Interviewer: The target is a putative U6 snRNA-associated Sm-like protein from Theileria annulata, possibly one domain of it: MENSSPSAYISSITRKPVLVKLNNGSDFTGTLASLDERMNLAMENTCEYLDGVLVKSYGDAFIRGNNGIFKLYINF

The starting binder is a nanobody, numbered sequentially along its chain: QVQLQESGGGVVGPGGSLRLACAFSGRTSSILAVAWFRQTPGEERDFVAAILWSDGRTSYGDFVEGRFTITRDNAKNTVNLQMNFLKPEDTADYYCAALNLENPRVLVLYWGQGTQVTVSS

A model of the two together, with the target as the first chain:
């Protein structure tokens, strides 16, 4: 039986589809690549929804922890 | 599902100290990380400090320069920010934020209401 440690939680969702909900009504779907030490999320195949309505599709995306403001960095 | 309340802000002279606290309530068993941010009017929130639940690893914004310490107090269900050697540039609203895992794959970011820190001479 798995312990309920935070390390087990993040490992269980890394490289898997997740939904990230922000308290301003923005949601992001995508594959979670990492959670970093500054509470930022790196995601792949990311889509942004505002109040349930798709507003933008991204490739790789970086969601900053500071207020959920999305900063998109696309590497070609 | 998670509520955060900051406390400990106030007015202090340059070189002084303050200790901020972020108290958690609600369904807090799946918190992954807690962080402090600060904001001055007209600017985006700046990262101050964070602590990861997985291993207790901490990190700090560059402007902290070793002056602040983030700690976790499980008995009080709080995260604290000890702020020493305060400068006028540290004047801001300070917010705590928590990243919580809800359901198998839903990550939710919660914010507190903020506490004002004013450093003036």
């Amino acid at each position: 039986m798995e312990n309920s440690s935070p390390s087990a939680y993040i490992s269980s969702i890394t490289r898997k589809p997740v939904l990230v909900k922000l308290n301003n009504g923005s949601d992001f779907t995508g594959t979670l690549a990492s959670l970093d030490e500054r509470m930022n999320l790196a995601m792949e195949n990311t889509c942004e929804y505002l109040d349930g309505v798709l507003v933008k599709s991204y490739g790789d995306a970086f969601i900053r922890g500071n207020n959920g403001i999305f900063k998109l960095y696309i590497n070609f | 599902q998670v509520q955060l309340q900051e406390s400990g802000g106030g007015v202090v002279g340059p070189g002084g100290s303050l200790r901020l606290a972020c108290a958690f309530s609600g369904r807090t068993s799946s918190i992954l990380a807690v962080a402090w941010f600060r904001q001055t009017p007209g600017e985006e929130r700046d990262f101050v400090a964070a602590i990861l639940w997985s291993d207790g690893r901490t990190s700090y914004g560059d402007f902290v320069e070793g002056r602040f310490t983030i700690t976790r107090d499980n008995a009080k269900n709080t995260v604290n920010l000890q702020m020493n050697f305060l400068k006028p540039e540290d004047t801001a609203d300070y917010y705590c934020a928590a990243l919580n895992l809800e359901n198998p794959r839903v990550l939710v970011l919660y914010w507190g209401q903020g506490t004002q820190v004013t450093v003036s001479s």

Where do they meet?

Designer: The binder's CDR3 pairs backbone to backbone with the target strand carrying Leu19 and Lys21. CDR1 and CDR2 reach the target's first helix and its Glu37 to Met39 stretch, while the framework meets Arg38 and the Asn66 loop. All structures and binding changes here are computed predictions, not measurements. Each design mutates the best so far, the parent.

Interviewer: What does Ser54 to Arg do in CDR2, where the serine rests against the target's Pro6 and Ser7?

Designer: It ranks lower. Arginine only grazes Ser7, and the binder's Ser30 and Trp53 lose their helix contacts. The long, charged side chain probably fits poorly here.

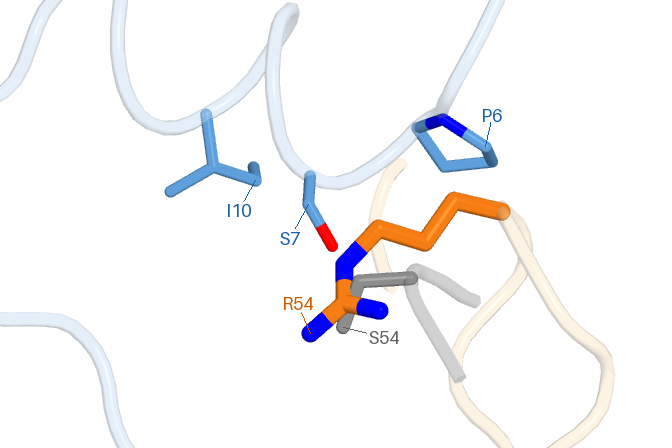
Ser54 to Arg near the target's Pro6 and Ser7, with the old side chain gray, the new one orange and target residues blue. The close-ups each come from a single predicted structure, whose polar contacts are dashed; the text goes by what most predictions agree on, which may be fewer bonds.

Interviewer: And Pro104 to Leu with Arg105 to Thr? In CDR3, the proline brushes the target's Ile13, while the arginine lies along Lys16, Pro17 and Val18 and bonds to Leu19's backbone.

Designer: The pair is predicted to bind far worse, and no reliable pose emerges. Either mutation could disturb the loop's approach to the strand.

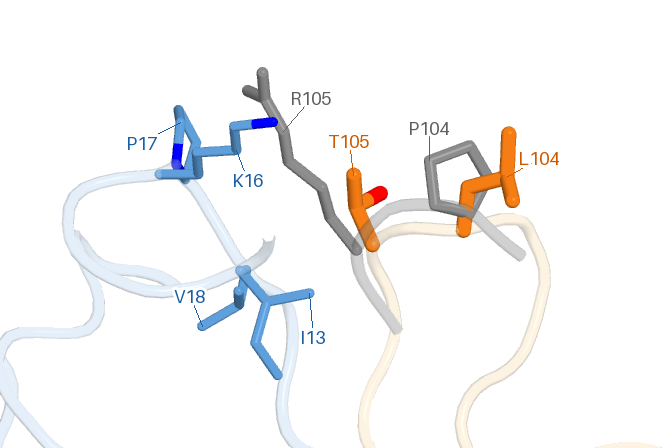
Pro104 to Leu and Arg105 to Thr, with the target's Ile13, Lys16, Pro17 and Val18.

Interviewer: Val34 in CDR1 hardly reaches the target's Met39. What about Val34 to Ile?

Designer: That is a large predicted loss, with no dependable pose. The contacts don't explain it. This position usually faces a nanobody's core, where extra bulk might displace CDR1.

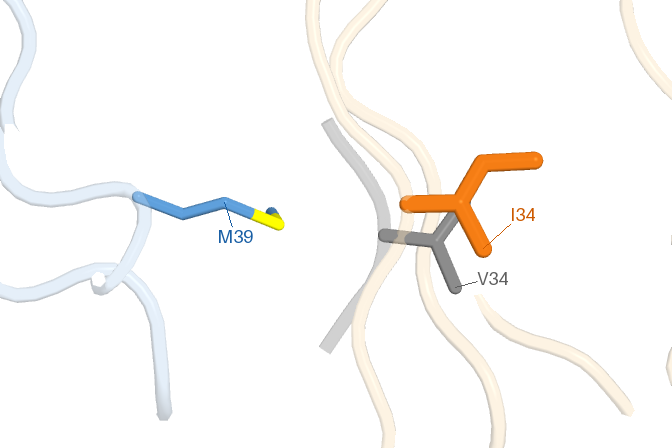
Val34 to Ile beside the target's Met39.

Interviewer: Arg105 sits near a like charge, the target's Lys16. How does Arg105 to Tyr fare?

Designer: The calculation strongly disfavors it and cannot place the binder with confidence. The charge repulsion is gone, but a rigid ring may not suit this stretch of strand.

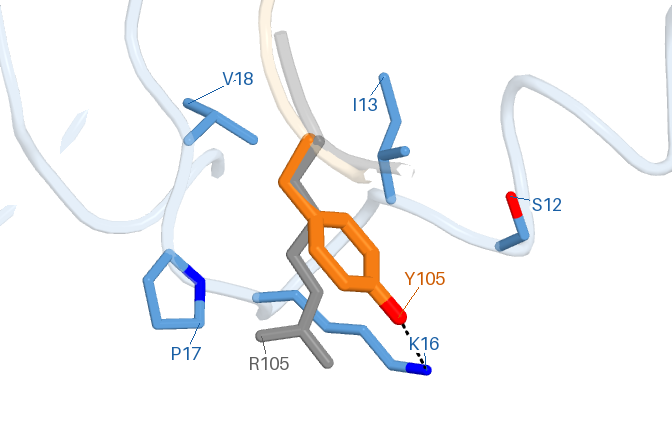
Arg105 to Tyr near the target's Lys16, Pro17 and Val18.

Interviewer: What about Val106 to Glu, where the CDR3 valine lies against the target's Leu19 and Lys21?

Designer: It ranks about level, so the parent stays. The pose shifts: Glu106 meets the target's Tyr73, Arg105 pairs with the target's Ile74 backbone, and CDR1 loses contacts with Tyr9 and Met39. Gains and losses may cancel.

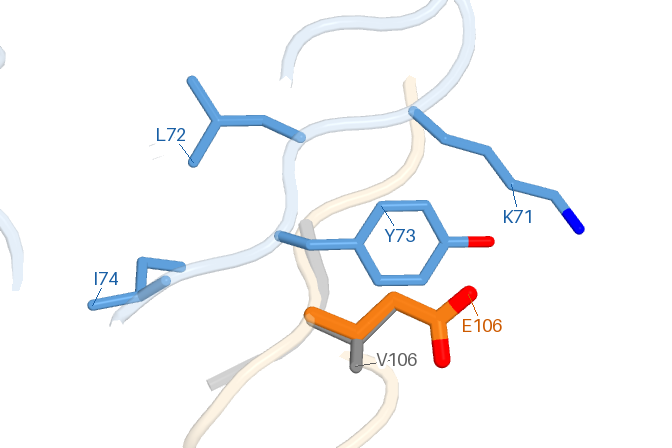
Val106 to Glu near the target's Tyr73 and Ile74, with the old binder laid onto the new pose.

Interviewer: Take Ser59 to Pro with Leu107 to Asn. The CDR2 serine hydrogen-bonds to the target's Glu37 backbone. The CDR3 leucine touches Ile13, Val20 and Leu41, and pairs with Leu19 and Lys21.

Designer: Together they rank far lower, without a trustworthy pose. Proline removes a hydroxyl and asparagine brings polarity into a hydrophobic patch, so either could be responsible.

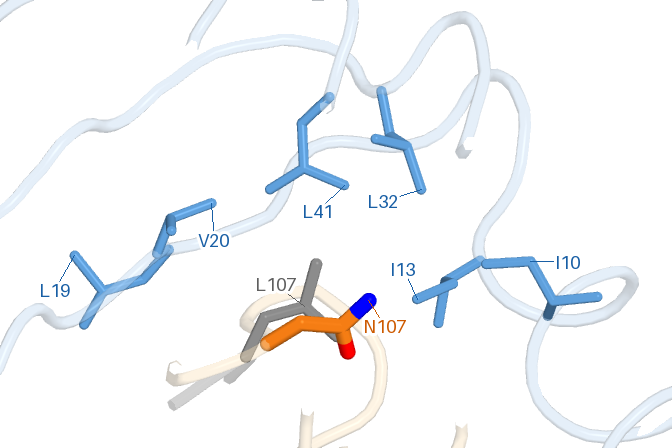
Leu107 to Asn near the target's Ile13, Val20 and Leu41, with the variant laid onto the parent's pose.

Interviewer: Leu109 in CDR3 pairs with the target's Lys21 backbone and touches Leu22. What does Leu109 to Tyr do?

Designer: It is predicted to strengthen binding and becomes the parent. Tyrosine keeps those contacts, reaches the target's Val20, Met39, Leu41 and Ile63, and hydrogen-bonds to Met39's backbone. The ring seems to fill a hydrophobic pocket that leucine only partly occupies.

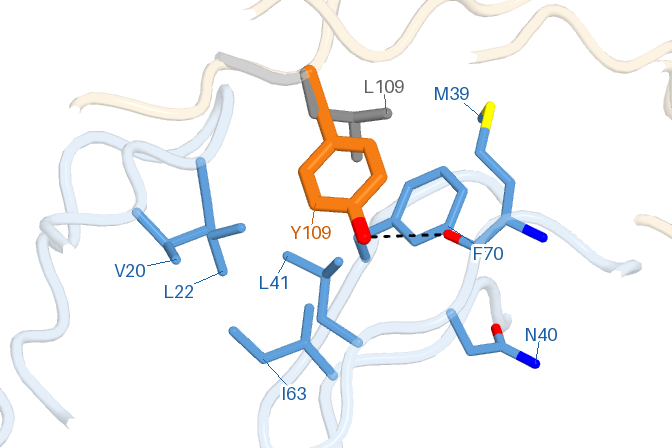
Leu109 to Tyr among the target's Val20, Leu22, Met39, Leu41 and Ile63.

Interviewer: How about Ala33 to Met with Ser54 to Ile? The CDR1 alanine touches the target's Met39, and the serine touches Ser7.

Designer: Predicted binding is essentially unchanged, and neither is kept. Met33 adds the target's Glu37 and Ile54 moves to Ser4 and Pro6, but the binder's Trp53 leaves Pro6, perhaps offsetting that.

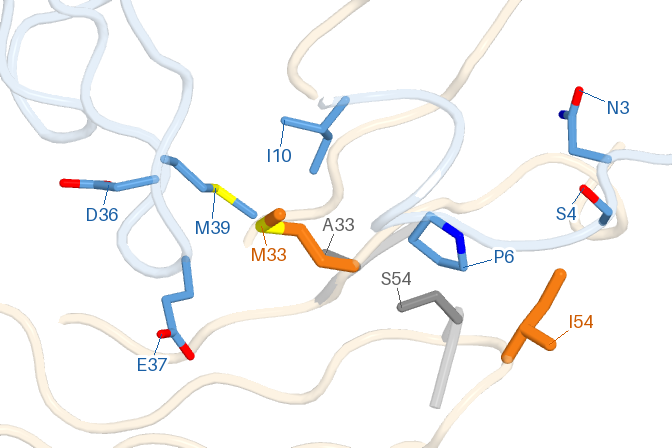
Ala33 to Met and Ser54 to Ile near the target's Ser4, Pro6, Glu37 and Met39, with the old binder laid onto the new pose.

Interviewer: And Arg105 to Gln, replacing the arginine along the target's Lys16, Pro17 and Val18?

Designer: The calculation is about indifferent, so arginine stays. Glutamine keeps the Leu19 pairing and trades packing for a hydrogen bond to Pro17's backbone, while the binder's Trp53 loses Pro6. A long, flexible side chain apparently serves here, charged or not.

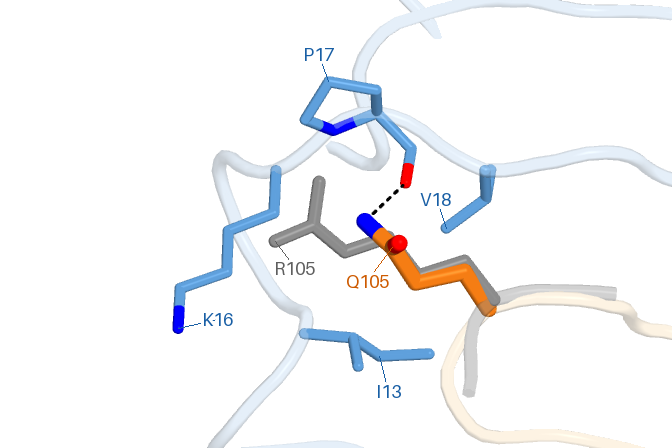
Arg105 to Gln beside the target's Lys16, Pro17 and Val18.

Interviewer: Suppose Arg105 to Tyr, at that same strand contact, joins Leu52 to Tyr, where the CDR2 leucine touches the target's Glu37?

Designer: That is predicted to weaken binding greatly, and the pose is uncertain. Tyr105 alone does likewise in the starting binder, so this reveals little about Tyr52.

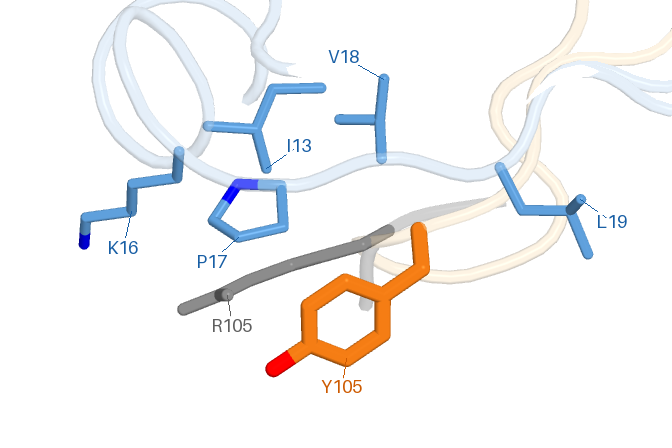
Arg105 to Tyr near the target's Lys16, Pro17 and Val18, with the variant laid onto the parent's pose.

Interviewer: What happens with Val34 to Asp, given the valine's faint contact with the target's Met39?

Designer: It ranks far lower, with no convincing pose. Since both extra bulk and charge are disfavored, valine probably supports the binder's own fold.

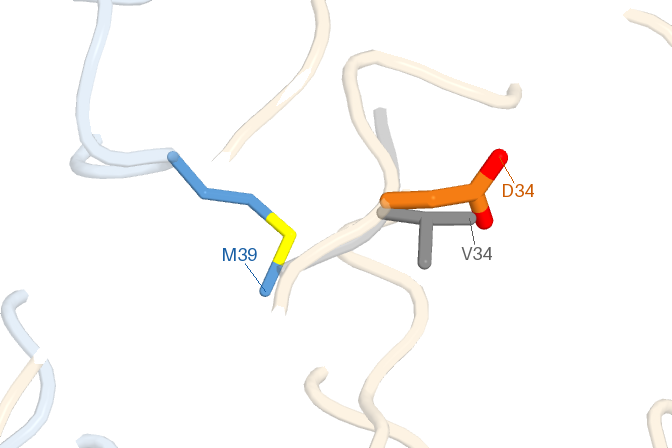
Val34 to Asp beside the target's Met39, with the variant laid onto the parent's pose.

Interviewer: In this parent, Leu107 touches the target's Ile13, Val20, Leu32 and Leu41, and pairs with Leu19 and Lys21. What about Leu107 to Pro?

Designer: The predicted loss is large. Proline touches Val18 and Val20 and keeps the Lys21 pairing, but loses the bond to Leu19, and the binder's Leu101 leaves Tyr9. Lacking a backbone NH, proline likely interrupts the shared sheet.

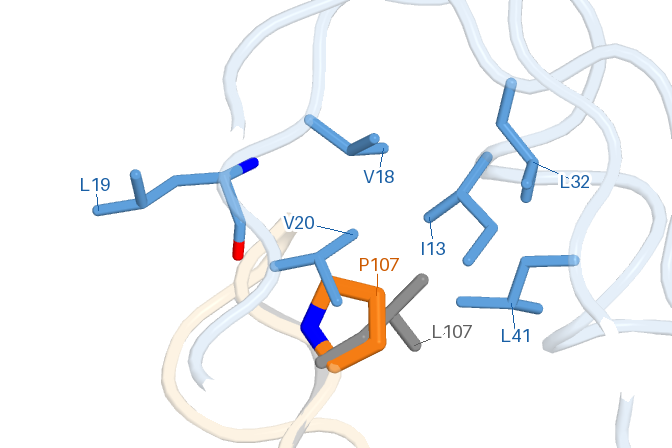
Leu107 to Pro near the target's Val18, Leu19 and Val20.

Interviewer: Consider Leu99 to Tyr with Tyr109 to Phe. The CDR3 leucine touches the target's Leu35, and the tyrosine occupies the pocket, bonding to Met39's backbone.

Designer: The design is strongly disfavored by the calculation. The pose shifts, Tyr99 extends to the target's Met39 and Leu41, and Phe109 loses Val20, Leu41, Ile63 and the Met39 bond. The binder's Trp53, Ser54 and Leu107 also shed contacts. The rings may compete for space, though this design cannot separate their effects.

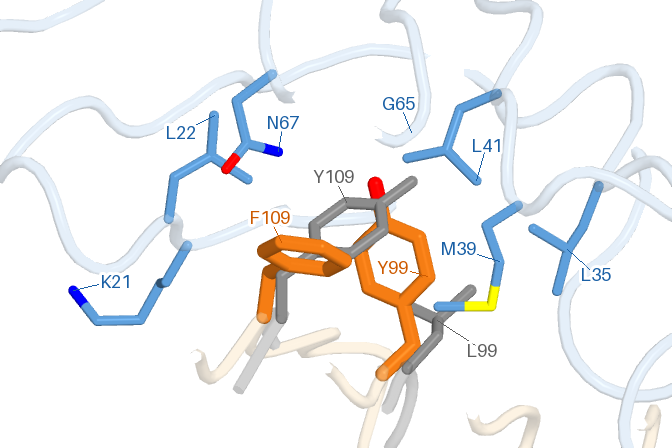
Leu99 to Tyr and Tyr109 to Phe near the target's Leu22, Leu35, Met39 and Leu41.

Interviewer: And Tyr109 to Arg, replacing the ring among the target's Val20, Leu22, Met39 and Leu41?

Designer: It is predicted to bind much worse. Arginine still touches Met39 but turns to the backbones of Gly65, Asn67 and Phe70, losing the Lys21 pairing. The hydrophobic pocket probably cannot accommodate its charge.

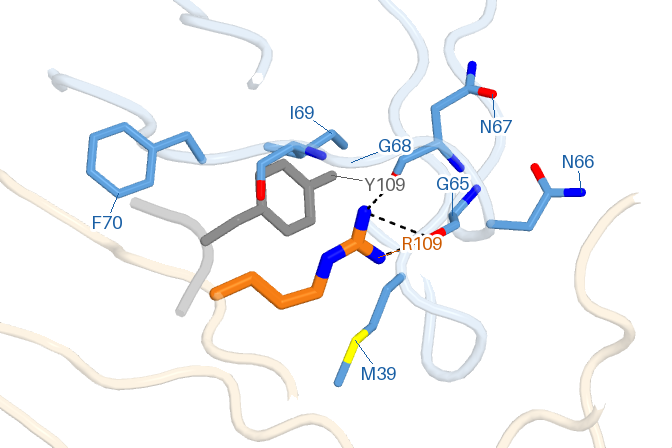
Tyr109 to Arg near the target's Met39, Gly65, Asn67 and Phe70.

Interviewer: What about Ala33 to Met with Asp55 to Glu? The alanine touches the target's Met39, and the CDR2 aspartate has no consistent contact.

Designer: This ranks higher, and both enter the parent. Met33 spans the target's Leu35, Glu37 and Met39, while Glu55 touches Pro6 and hydrogen-bonds to Ser7. The longer side chains seem to outweigh contacts lost by the binder's Leu52, Trp53 and Ser54. Neither mutation appears alone, so the credit stays with the pair.

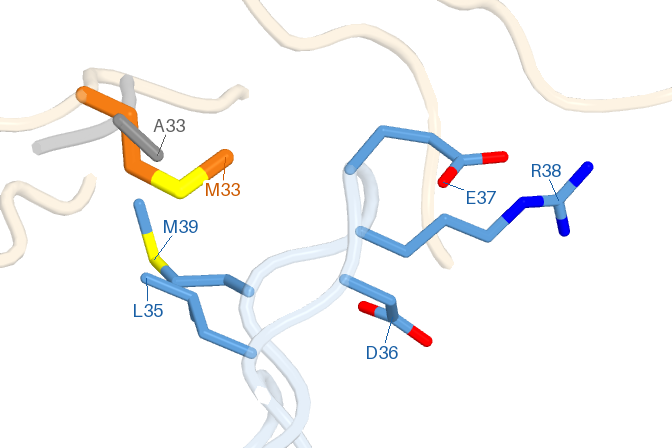
Ala33 to Met beside the target's Leu35, Glu37 and Met39.

Interviewer: How does Leu107 to Gln fare, in place of the leucine against the target's Ile13, Val20 and Leu41?

Designer: It ranks far below the parent and has no credible pose. Burying a polar amide among those hydrophobic residues is probably costly.

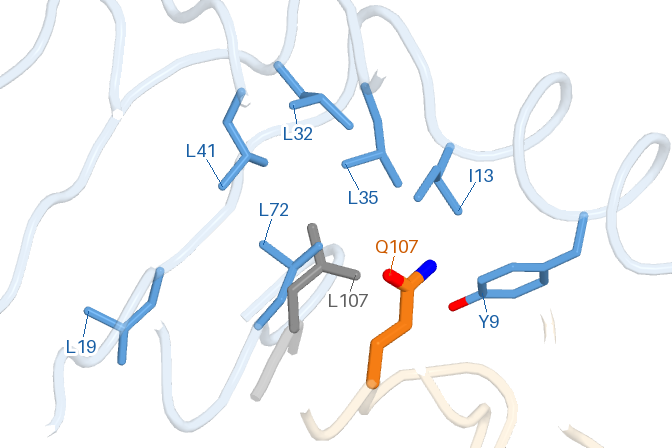
Leu107 to Gln near the target's Ile13, Leu32 and Leu41.

Interviewer: And Leu107 to Val, against the same patch?

Designer: Predicted binding holds about steady, and leucine stays. Valine loses the packing but keeps the backbone bonds to the target's Leu19 and Lys21. Staying nonpolar and preserving the strand appear to matter more than filling the space.

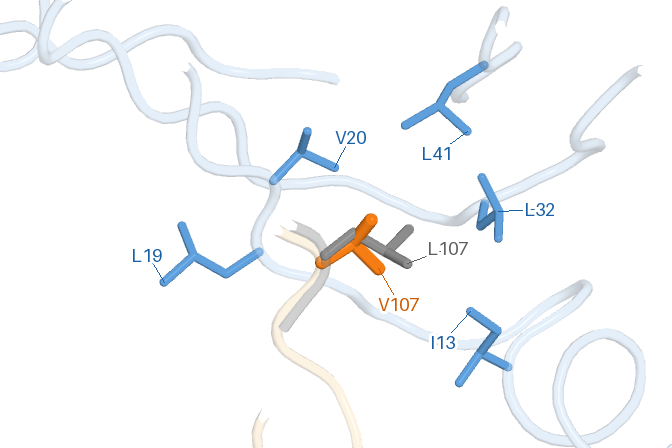
Leu107 to Val near the target's Ile13, Leu19, Val20 and Leu41.

Interviewer: Ser54 now touches the target's Pro6. What does Ser54 to Ile do alone?

Designer: It ranks about the same and is not kept. Isoleucine finds no lasting contact, while the binder's Glu55 settles against Ser7. Serine's packing seems dispensable.

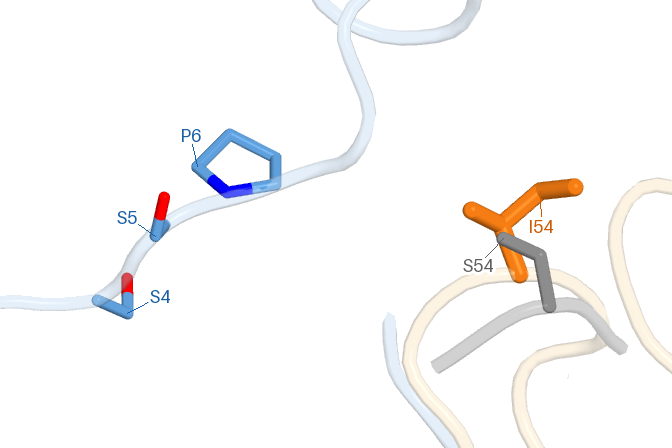
Ser54 to Ile near the target's Ser4, Ser5 and Pro6.

Interviewer: And Tyr109 to Phe alone, where tyrosine touches the target's Val20, Leu22, Met39, Leu41 and Asn67 and bonds to Met39's backbone?

Designer: There is little predicted change, so tyrosine stays. Phenylalanine keeps the packing and Lys21 pairing without the Met39 bond, though the binder's Ser54 loses Pro6 and Leu107 loses Leu41. The ring therefore seems more important than the hydroxyl. That also casts suspicion on Tyr99 in the earlier pair, although the parents differ.

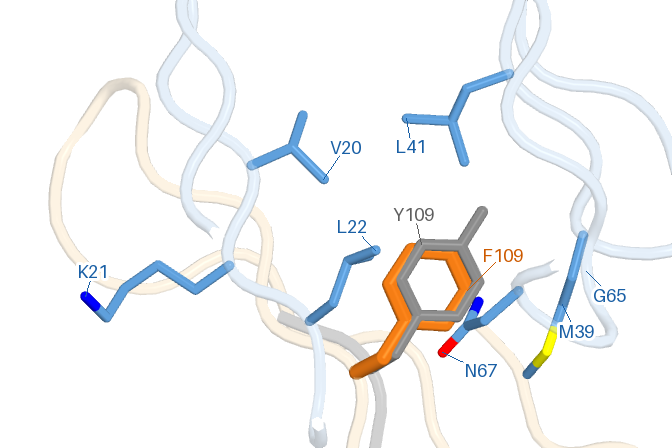
Tyr109 to Phe among the target's Val20, Leu22, Met39 and Leu41.

Interviewer: Which design is best overall?

Designer: The one carrying Ala33 to Met, Asp55 to Glu and Leu109 to Tyr. It has a confidently modelled interface and is predicted to bind far better than the start: QVQLQESGGGVVGPGGSLRLACAFSGRTSSILMVAWFRQTPGEERDFVAAILWSEGRTSYGDFVEGRFTITRDNAKNTVNLQMNFLKPEDTADYYCAALNLENPRVLVYYWGQGTQVTVSS

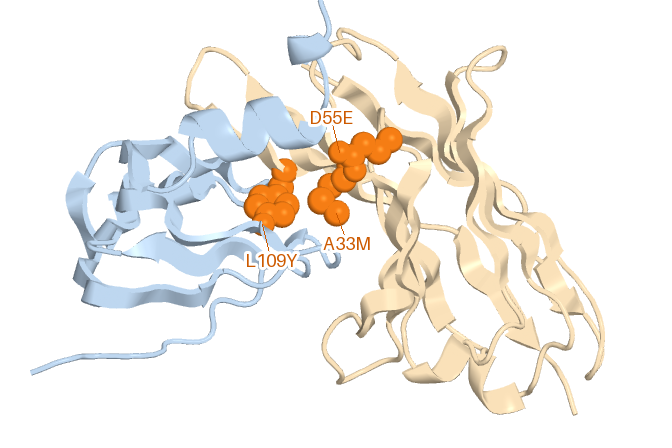
The final complex, with the target pale blue, the binder pale orange and the side chains that differ from the start as orange spheres.

Interviewer: So what does this target want from a binder?

Designer: The predictions favor a CDR3 strand paired with the target's Leu19 and Lys21. On the binder, they favor an aromatic ring at 109 for the pocket around the target's Val20, Leu22, Met39 and Leu41, nonpolar leucine or valine at 107, and flexible arginine or glutamine at 105. Met33 and Glu55 are favored together, reaching the target's Met39 region and first helix, with the framework resting against its Arg38 and Asn66.

They disfavor glutamine or proline at binder position 107, arginine at 109 or 54, tyrosine at 105 and probably at 99, and replacing Val34 with something bulkier or charged.